Scientist: The target is human lysosomal thioesterase PPT2: SYKPVIVVHGLFDSSYSFRHLLEYINETHPGTVVTVLDLFDGRESLRPLWEQVQGFREAVVPIMAKAPQGVHLICYSQGGLVCRALLSVMDDHNVDSFISLSSPQMGQYGDTDYLKWLFPTSMRSNLYRICYSPWGQEFSICNYWHDPHHDDLYLNASSFLALINGERDHPNATVWRKNFLRVGHLVLIGGPDDGVITPWQSSFFGFYDANETVLEMEEQLVYLRDSFGLKTLLARGAIVRCPMAGISHTAWHSNRTLYETCIEPWLS

The starting binder is an antibody Fv: VH: QVQLVQSGAEVKKPGSSVKVSCKASGGTFSNYAISWVRQAPGQGLEYLGYIIPEYGTANYNEKFKGRVTITADKSTSTAYMELSSLRSEDTAVYYCARLSQWFEGRPYSFDYWGQGTMVTVSS VL: DVVMTQSPLSLPVTLGQPASISCRSSQSLVHSDGNTYLYWFQQRPGQSPRRLIYKVSNRDSGVPDRFSGSGSGTDFTLKISRVEAEDVGVYYCMQGTYWPPTFGQGTKLEIK

Here is the predicted structure of the unmutated complex.
């Protein structure tokens, strides 16, 4: 039998968005128990990411307890950050495949419709004034805002991303790294035509330097210092990179070719 | 300094295929998108698609889907564009193009162009 | 596909006089990242195209300062403050905000 699959949705999203993904899993892995977590839906997805992590943790514990052989995570967009934090804070997780579906793993530096809705007069060049304030950090979008031109503010103000990346000292950093390293495989999915994740290479732990040149995962300080285990995972052969062109941000969970190429092989 | 050198002119019959090469030198090959653009005689420019060699991923203009294949060989720093089921209206100069040293994160931002390859399709 | 419309298609100009080329898109070119991916290319007779302007108004290295780009949203302009003999050729605008990238029809600049 196949390991259970847990699905974590993204910003302004709900379980219905994954109906096609569920169909694909049922076709290729019949009998697989798939749970799409129905928490922090819609507007509630704007709540601080640490609150979301706590709620999702409470939901996954009983599922993992019923599956001693392990589970898989499929985590979409903002949900991929929730899942990465889960893997760090849970010393008892049994996740085999962590599948990150077009998630802003190294942060976001691009305007979105939701940022424009929240802060209609702001542009990406000045959102740091809002996001790197205590008030701004109460919004999930700002928890992973990463302005490459104000790195000092990011490092001091980020209440989520700088911590889970090990970019700011934290007493639990060693334990979080140990927990994250218990994952069997890290499957990174994304592509250049996403249109929302900026830079799109954030889904592969790449990000801008101060000149907005994209540095790949292996060039990032967090990789080089092995702050949360990326270098160790790569050395083990546990990181799978699965880029695919031609897929827009909302289509990752409804594209059959993407599923067959990048997801299906890891749902043992 | 990036240089893009393309293969020579080709004359093809309708229904056949053509594969044009584009060899890059003078810079990093793998991380930059290589785009393909064509220009029919006396006409404007038309975008075909791109590949990012490091990721091995390519995207194609829907107008040419099923007929165009773009590939890359990292060991030789060479990109290829193959167009099949050729028609007389495919007669054009085919260019490869890529971004120079500055990278803005989008594959469609290119400033260096190859010299062009004339492909003539005639019966 | 985003339609890019240039005007005029033919532009005869007296040496030393200004020239202006208009480019209009069928929809806004403002990307979700806040950038506007509008480019201008020059193709001299018998040569490959050369990029002049990227992201509306930024001149590439080596492009003379008599070339300037402006505009926003759907309306864009390339200006040459004083046309020189070497400026003869065809000028294309291109949008890179939406897949696939699309070009205007071209504007042929000639010395009269």
């Amino acid at each position: 039998s196949y390991k259970p699959v847990i699905v974590v949705h993204g910003l302004f999203d709900s379980s219905y968005s994954f109906r096609h993904l569920l169909e694909y899993i049922n076709e290729t892995h019949p009998g697989t128990v798939v749970t799409v977590l129905d928490l922090f839906d819609g507007r509630e997805s704007l709540r601080p990411l640490w609150e979301q992590v706590q709620g999702f943790r409470e939901a996954v514990v009983p599922i993992m307890a019923k599956a001693p052989q392990g589970v898989h995570l499929i985590c979409y967009s903002q949900g991929g950050l929730v899942c990465r934090a889960l893997l760090s804070v849970m010393d008892d997780h049994n996740v085999d495949s962590f599948i990150s579906l077009s998630s802003p793993q190294m942060g976001q530096y691009g305007d979105t419709d939701y940022l424009k809705w929240l802060f209609p007069t702001s542009m990406r060049s000045n959102l740091y004034r809002i996001c790197y304030s205590p008030w701004g950090q109460e919004f999930s979008i700002c928890n992973y805002w990463h302005d490459p031109h104000h790195d000092d503010l990011y490092l001091n103000a980020s209440s989520f991303l700088a911590l889970i990346n090990g970019e700011r000292d934290h007493p639990n950093a060693t334990v979080w790294r140990k927990n994250f390293l218990r994952v069997g495989h890290l499957v990174l999915i994304g592509g250049p035509d996403d249109g929302v994740i900026t830079p799109w290479q954030s889904s592969f732990f790449g990000f801008y330097d101060a000149n907005e040149t994209v540095l790949e995962m292996e060039e990032q300080l967090v990789y080089l210092r092995d702050s949360f285990g990326l270098k160790t995972l790569l050395a083990r052969g546990a990181i799978v990179r699965c880029p695919m062109a031609g897929i827009s941000h909302t289509a990752w969970h409804s594209n059959r070719t993407l599923y067959e190429t990048c997801i299906e092989p890891w749902l043992s | 300094q990036v240089q893009l050198v393309q293969s020579g002119a080709e004359v093809k019959k309708p229904g056949s295929s053509v594969k044009v090469s584009c060899k890059a030198s003078g810079g990093t090959f793998s991380n930059y998108a290589i785009s393909w653009v064509r220009q029919a005689p006396g006409q404007g420019l038309e975008y075909l698609g791109y590949i990012i060699p490091e990721y091995g991923t390519a995207n194609y203009n829907e107008k040419f889907k099923g007929r165009v294949t773009i590939t890359a060989d990292k060991s030789t720093s060479t990109a290829y564009m193959e167009l099949s089921s050729l028609r007389s209206e495919d007669t054009a100069v085919y260019y490869c193009a890529r971004l120079s040293q500055w990278f803005e994160g989008r594959p469609y931002s290119f400033d260096y162009w190859g010299q062009g390859t004339m492909v003539t399709v005639s019966s | 596909d985003v339609v890019m419309t240039q005007s005029p298609l033919s532009l005869p100009v007296t040496l030393g006089q200004p020239a202006s080329i208009s480019c209009r898109s069928s929809q806004s070119l403002v990307h979700s990242d806040g950038n506007t991916y509008l480019y201008w290319f020059q193709q001299r007779p018998g040569q490959s195209p050369r990029r002049l302007i990227y992201k509306v108004s930024n001149r590439d290295s080596g492009v003379p300062d008599r070339f300037s780009g402006s505009g926003s949203g759907t309306d864009f302009t390339l200006k040459i403050s004083r046309v020189e003999a070497e400026d003869v050729g065809v000028y294309y605008c291109m949008q890179g905000t939406y897949w696939p990238p699309t070009f205007g029809q071209g504007t042929k600049l000639e010395i009269k």

Which site are we considering?

Colleague: A PPT2 surface that includes loop residues P192 to G195, helical W200, Q201 and F204, and the stretches V214 to E216 and R241 to I247. Numbering is sequential along each chain, without an antibody scheme. All structures and binding effects here are computed predictions, not experimental findings.

Scientist: The start is our baseline. Do heavy-chain Q101K, E104G and Y112V improve binding?

Colleague: No, predicted binding is equally poor. Neither the start nor this CDR-H3 variant settles into a reliable pose, so there are no contacts to compare. The baseline stays.

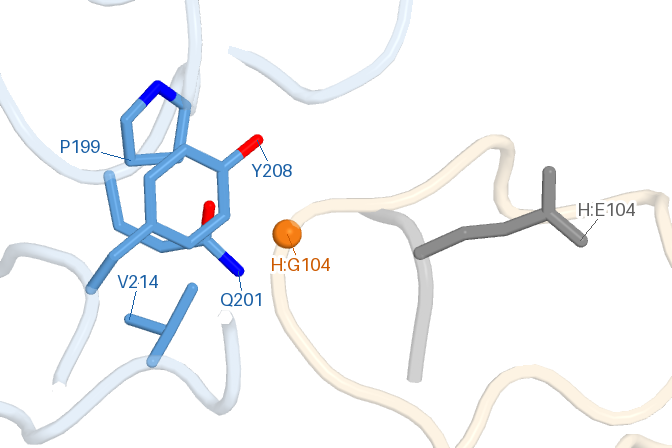
Heavy-chain E104G near target P199, Q201, Y208 and V214, with the old binder overlaid on the new pose, the old residue gray, the new orange and the target blue. Throughout, dashed lines are the polar contacts of just the one model drawn; a bond that most other predictions lack is treated as absent in the text.

Scientist: Summarise the consequence of light-chain H31R.

Colleague: Unaltered binding is predicted. A longer, positive side chain in CDR-L1 leaves the placement just as uncertain, and the edit is dropped.

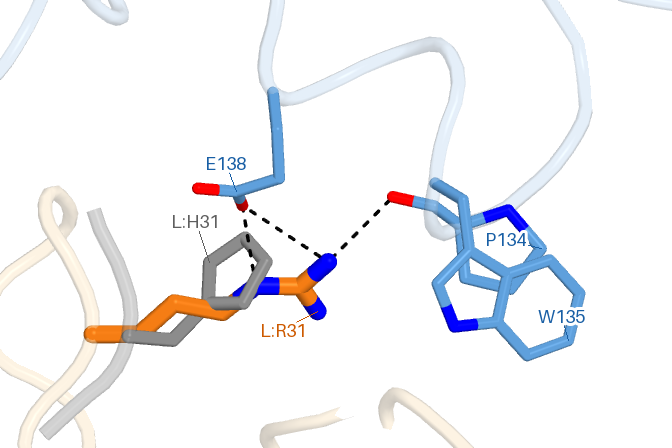
Light-chain H31R, overlaid near target P134, W135 and E138.

Scientist: What does heavy-chain N59H do to affinity?

Colleague: It leaves predicted affinity alone. With a ring replacing the amide in CDR-H2, the antibody still has no dependable pose, so asparagine stays.

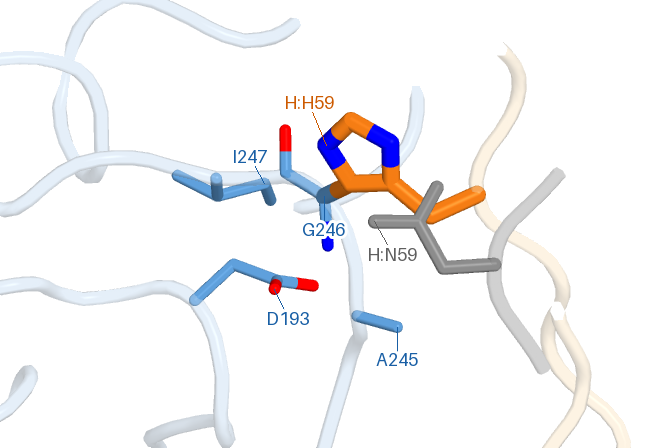
Heavy-chain N59H with target D193, A245, G246 and I247.

Scientist: Say we introduce heavy-chain A33Y and L99G. Gain, loss or no real change?

Colleague: A large predicted gain, and this becomes the baseline. A well-defined pose appears, with heavy-chain Y33 in CDR-H1 resting against target A245. Heavy-chain G99 in CDR-H3 makes no lasting target contact. Tyrosine may supply reach that alanine lacks, while glycine may free space or let the loop bend, but their contributions cannot be separated.

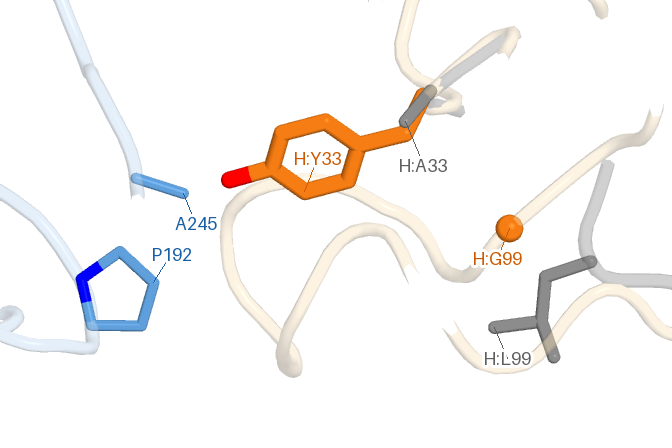
Heavy-chain A33Y and L99G, overlaid near target P192 and A245.

Scientist: Do heavy-chain R106T and F110M, with light-chain H31R, improve on that baseline?

Colleague: No, modelled binding is on a par, and none is kept. Heavy-chain 106 trades its salt bridge to target D193 for packing against target P192. Light-chain 31 goes from a hydrogen bond with D193 to a salt bridge, and also bonds to the P192 backbone. Moving the charge pair between chains may roughly cancel out. Heavy-chain 110 has no consistent target contact either way.

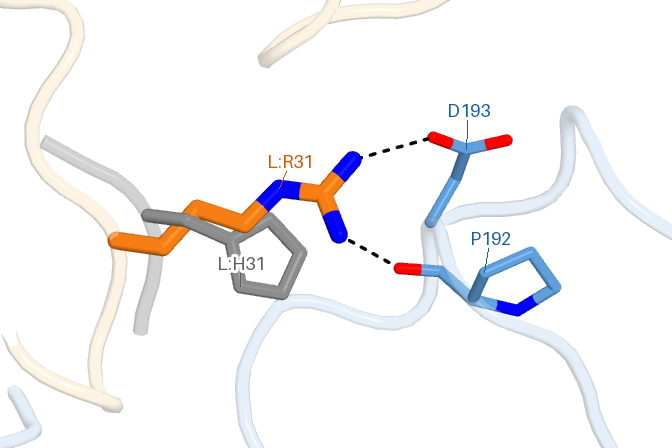
Light-chain H31R, overlaid near target P192 and D193.

Scientist: Sum up heavy-chain F110M paired with light-chain S32Y.

Colleague: Greatly reduced predicted binding, so the baseline stands. Beforehand, heavy-chain F110 has no stable target contact and light-chain S32 only grazes target G195. Afterwards, the whole pose is uncertain. Those contacts do not explain so large a loss.

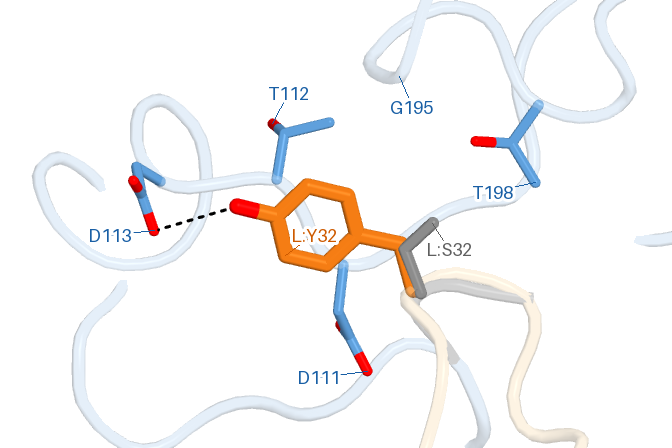
Light-chain S32Y, overlaid near target D111, T112, D113, G195 and T198.

Scientist: What do heavy-chain F103Y and G105L do to affinity?

Colleague: They leave it about the same in the prediction, and are dropped. In CDR-H3, Y103 keeps the backbone hydrogen bond to target Q201 but loses phenylalanine's packing against target E216. Heavy-chain L105 makes a backbone hydrogen bond to target W200, where glycine only brushes P192 and W200. The gains and losses may offset each other.

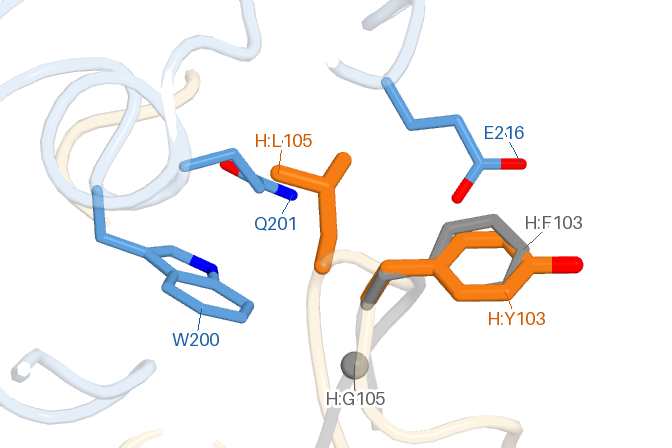
Heavy-chain F103Y and G105L with target W200, Q201 and E216.

Scientist: Say we make light-chain S32Y alone. Gain, loss or neither?

Colleague: No real predicted change, so serine stays. Tyrosine turns a glancing touch into packing against target G195 and V196, with hydrogen bonds to the backbone of target G195 and I197. Burying polar groups costs them their bonds to water, which may cancel the benefit. Since heavy-chain F110M is also tolerated in other company, the earlier loss seems to depend on the pairing.

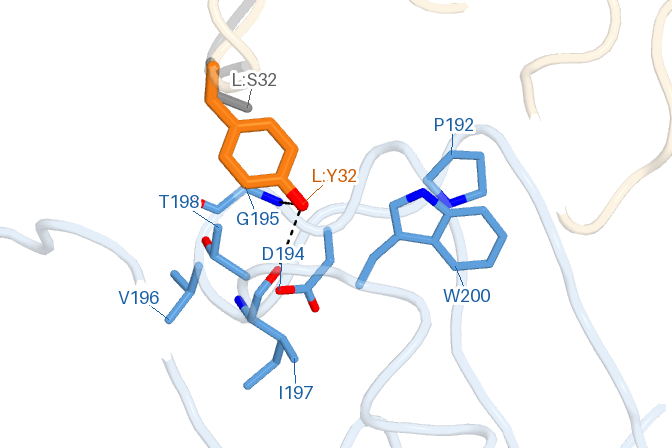
Light-chain S32Y with target G195, V196, I197 and their neighbours.

Scientist: Do heavy-chain Q101R and E104D, with light-chain Y98R, improve binding?

Colleague: Yes, predicted binding improves slightly, and all three enter the baseline. Heavy-chain Q101 has no regular target partner, whereas R101 forms a salt bridge with target E216. Its long, positive side chain suits that carboxylate. Heavy-chain 104 and light-chain 98 make no persistent target contact before or after, while light-chain S32 settles against target G195. The bridge is a plausible cause, but this step does not isolate it.

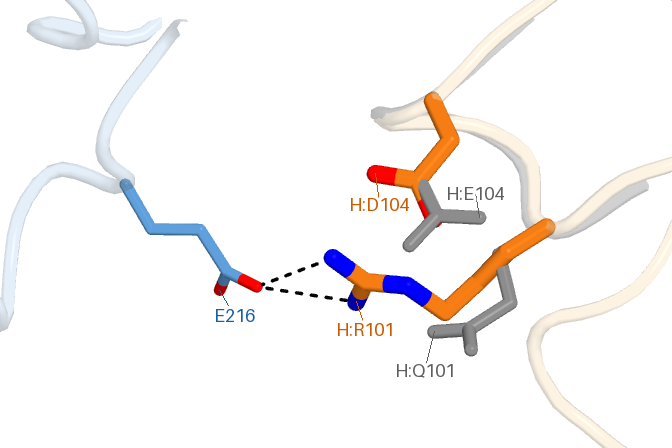
Heavy-chain Q101R and E104D with target E216.

Scientist: Summarise light-chain H31R on this baseline.

Colleague: Essentially unaltered predicted binding, so histidine stays. Its hydrogen bond to the backbone of target P192 gives way to a salt bridge with target D193. Packing also shifts: heavy-chain T57 gains target P243, heavy-chain W102 loses target R241, and light-chain S32 loses target G195. A new charge pair need not bring a net benefit.

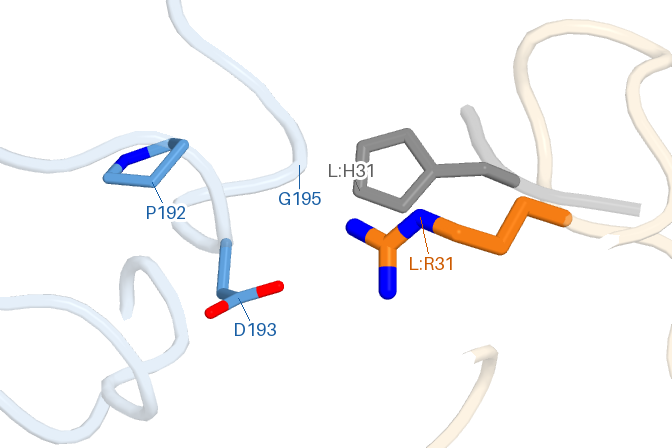
Light-chain H31R with target P192, D193 and G195.

Scientist: And what does light-chain S32Y do to affinity now?

Colleague: It leaves computed affinity about level and is not kept. Serine rests against target G195 alone, whereas tyrosine covers target D194 to V196 and bonds to the G195 and I197 backbone. Again, a broader contact brings no clear reward.

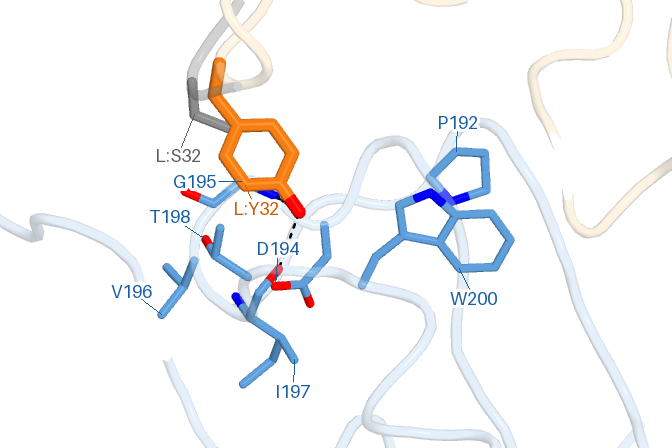
Light-chain S32Y with target D194, G195, V196 and I197.

Scientist: Say we combine heavy-chain Y50I and S109Y with light-chain S32Y. Gain, loss or no real change?

Colleague: A predicted gain, and all three join the baseline. Heavy-chain I50 still lies against target A245, though tyrosine's hydrogen bond to that backbone is gone. Heavy-chain 109 has no steady partner on the target either way, and light-chain 32 keeps its packing against target G195.

Nearby in CDR-H2, T57 shifts from target C242 to P243 and M244, and heavy-chain N59 also meets M244. Heavy-chain Y33 and R106 lose their packing against target A245 and P192, respectively. The smaller isoleucine may let CDR-H2 seat differently, but no single edit can take the credit.

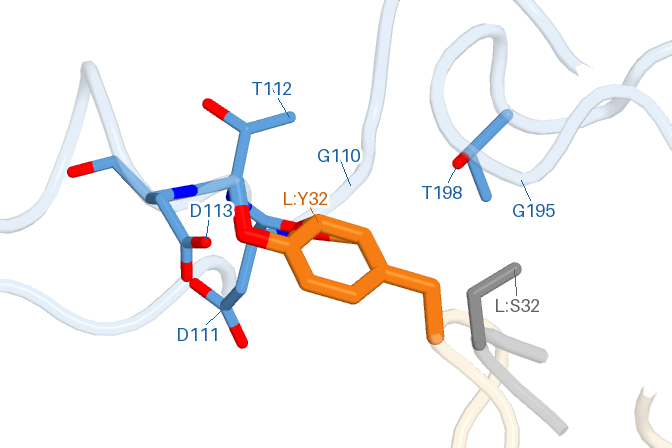
Light-chain S32Y with target G110 to D113, G195 and T198.

Scientist: Does heavy-chain Y55I improve binding over that baseline?

Colleague: No, predicted binding declines, so tyrosine stays. This CDR-H2 ring lies against target R241 and P243, whereas isoleucine meets C242 and P243. Despite some new packing elsewhere, heavy-chain T57 loses its packing against target P243, and heavy-chain F103 against target Q201 and V214. A broad aromatic face probably suits the arginine better than a short branched chain does.

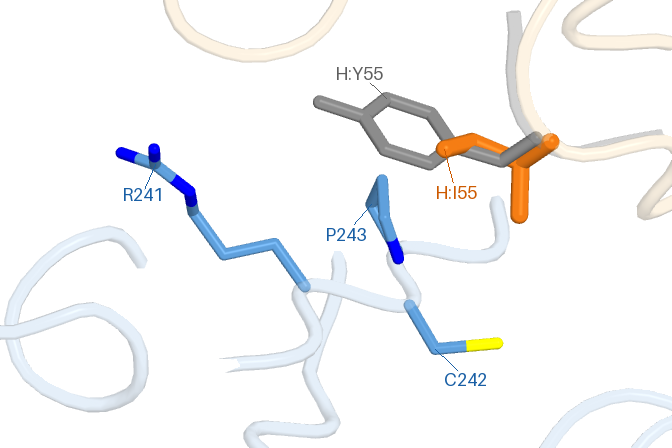
Heavy-chain Y55I with target R241, C242 and P243.

Scientist: Summarise the consequence of heavy-chain G105I.

Colleague: Binding is predicted to be about unaltered, and glycine stays. It skims target P192 and W200, while isoleucine finds no lasting contact. Among other shifts, heavy-chain R101 loses its bridge to target E216 and heavy-chain R106 bonds to the backbone of target P192. That bridge therefore seems replaceable.

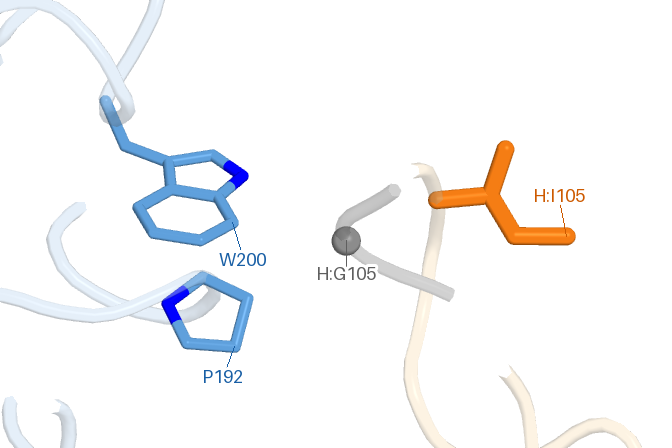
Heavy-chain G105I with target P192 and W200.

Scientist: Which design is best overall?

Colleague: The one carrying heavy-chain A33Y, Y50I, L99G, Q101R, E104D and S109Y, with light-chain S32Y and Y98R. It has a confidently modelled interface and is predicted to bind far better than the start.

Its sequence is: VH: QVQLVQSGAEVKKPGSSVKVSCKASGGTFSNYYISWVRQAPGQGLEYLGIIIPEYGTANYNEKFKGRVTITADKSTSTAYMELSSLRSEDTAVYYCARGSRWFDGRPYYFDYWGQGTMVTVSS VL: DVVMTQSPLSLPVTLGQPASISCRSSQSLVHYDGNTYLYWFQQRPGQSPRRLIYKVSNRDSGVPDRFSGSGSGTDFTLKISRVEAEDVGVYYCMQGTRWPPTFGQGTKLEIK

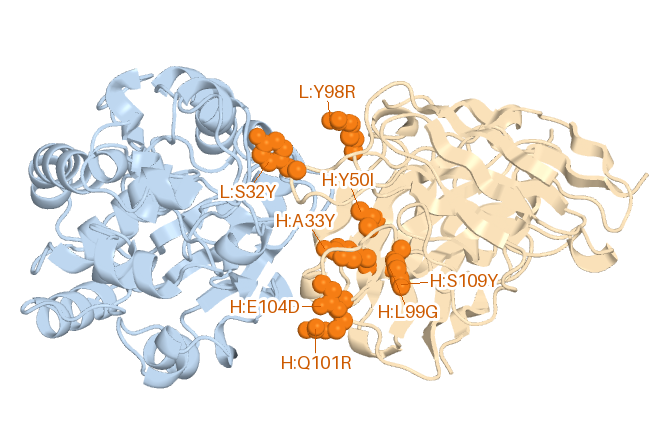
The final complex, with the target pale blue, the binder pale orange and side chains that differ from the start as orange spheres.

Scientist: So what does this target want from a binder?

Colleague: The predictions favor an interface led by the heavy chain. In CDR-H2, hydrophobic I50 and I52 cover target A245 and P243, aromatic Y55 lies against target R241, and polar T57 and N59 hydrogen-bond to the target's backbone.

In CDR-H3, they favor aromatic W102 against target W200, F204, R241 and P243, aromatic F103 against target Q201 and V214 to E216, and positive R101 beside target E216. Heavy-chain P107 meets target P192, and heavy-chain Y108 hydrogen-bonds to target D193. Light-chain Y32 and W99 lay rings against target G195 and G246.

They also favor keeping heavy-chain Y33 and G99 together, since the pose first appears with that pair, although neither holds a steady target contact in the final design. They argue against isoleucine at heavy-chain 55 and against pairing heavy-chain F110M with light-chain S32Y. Extra bulk at heavy-chain 105 or arginine at light-chain 31 brings no predicted benefit.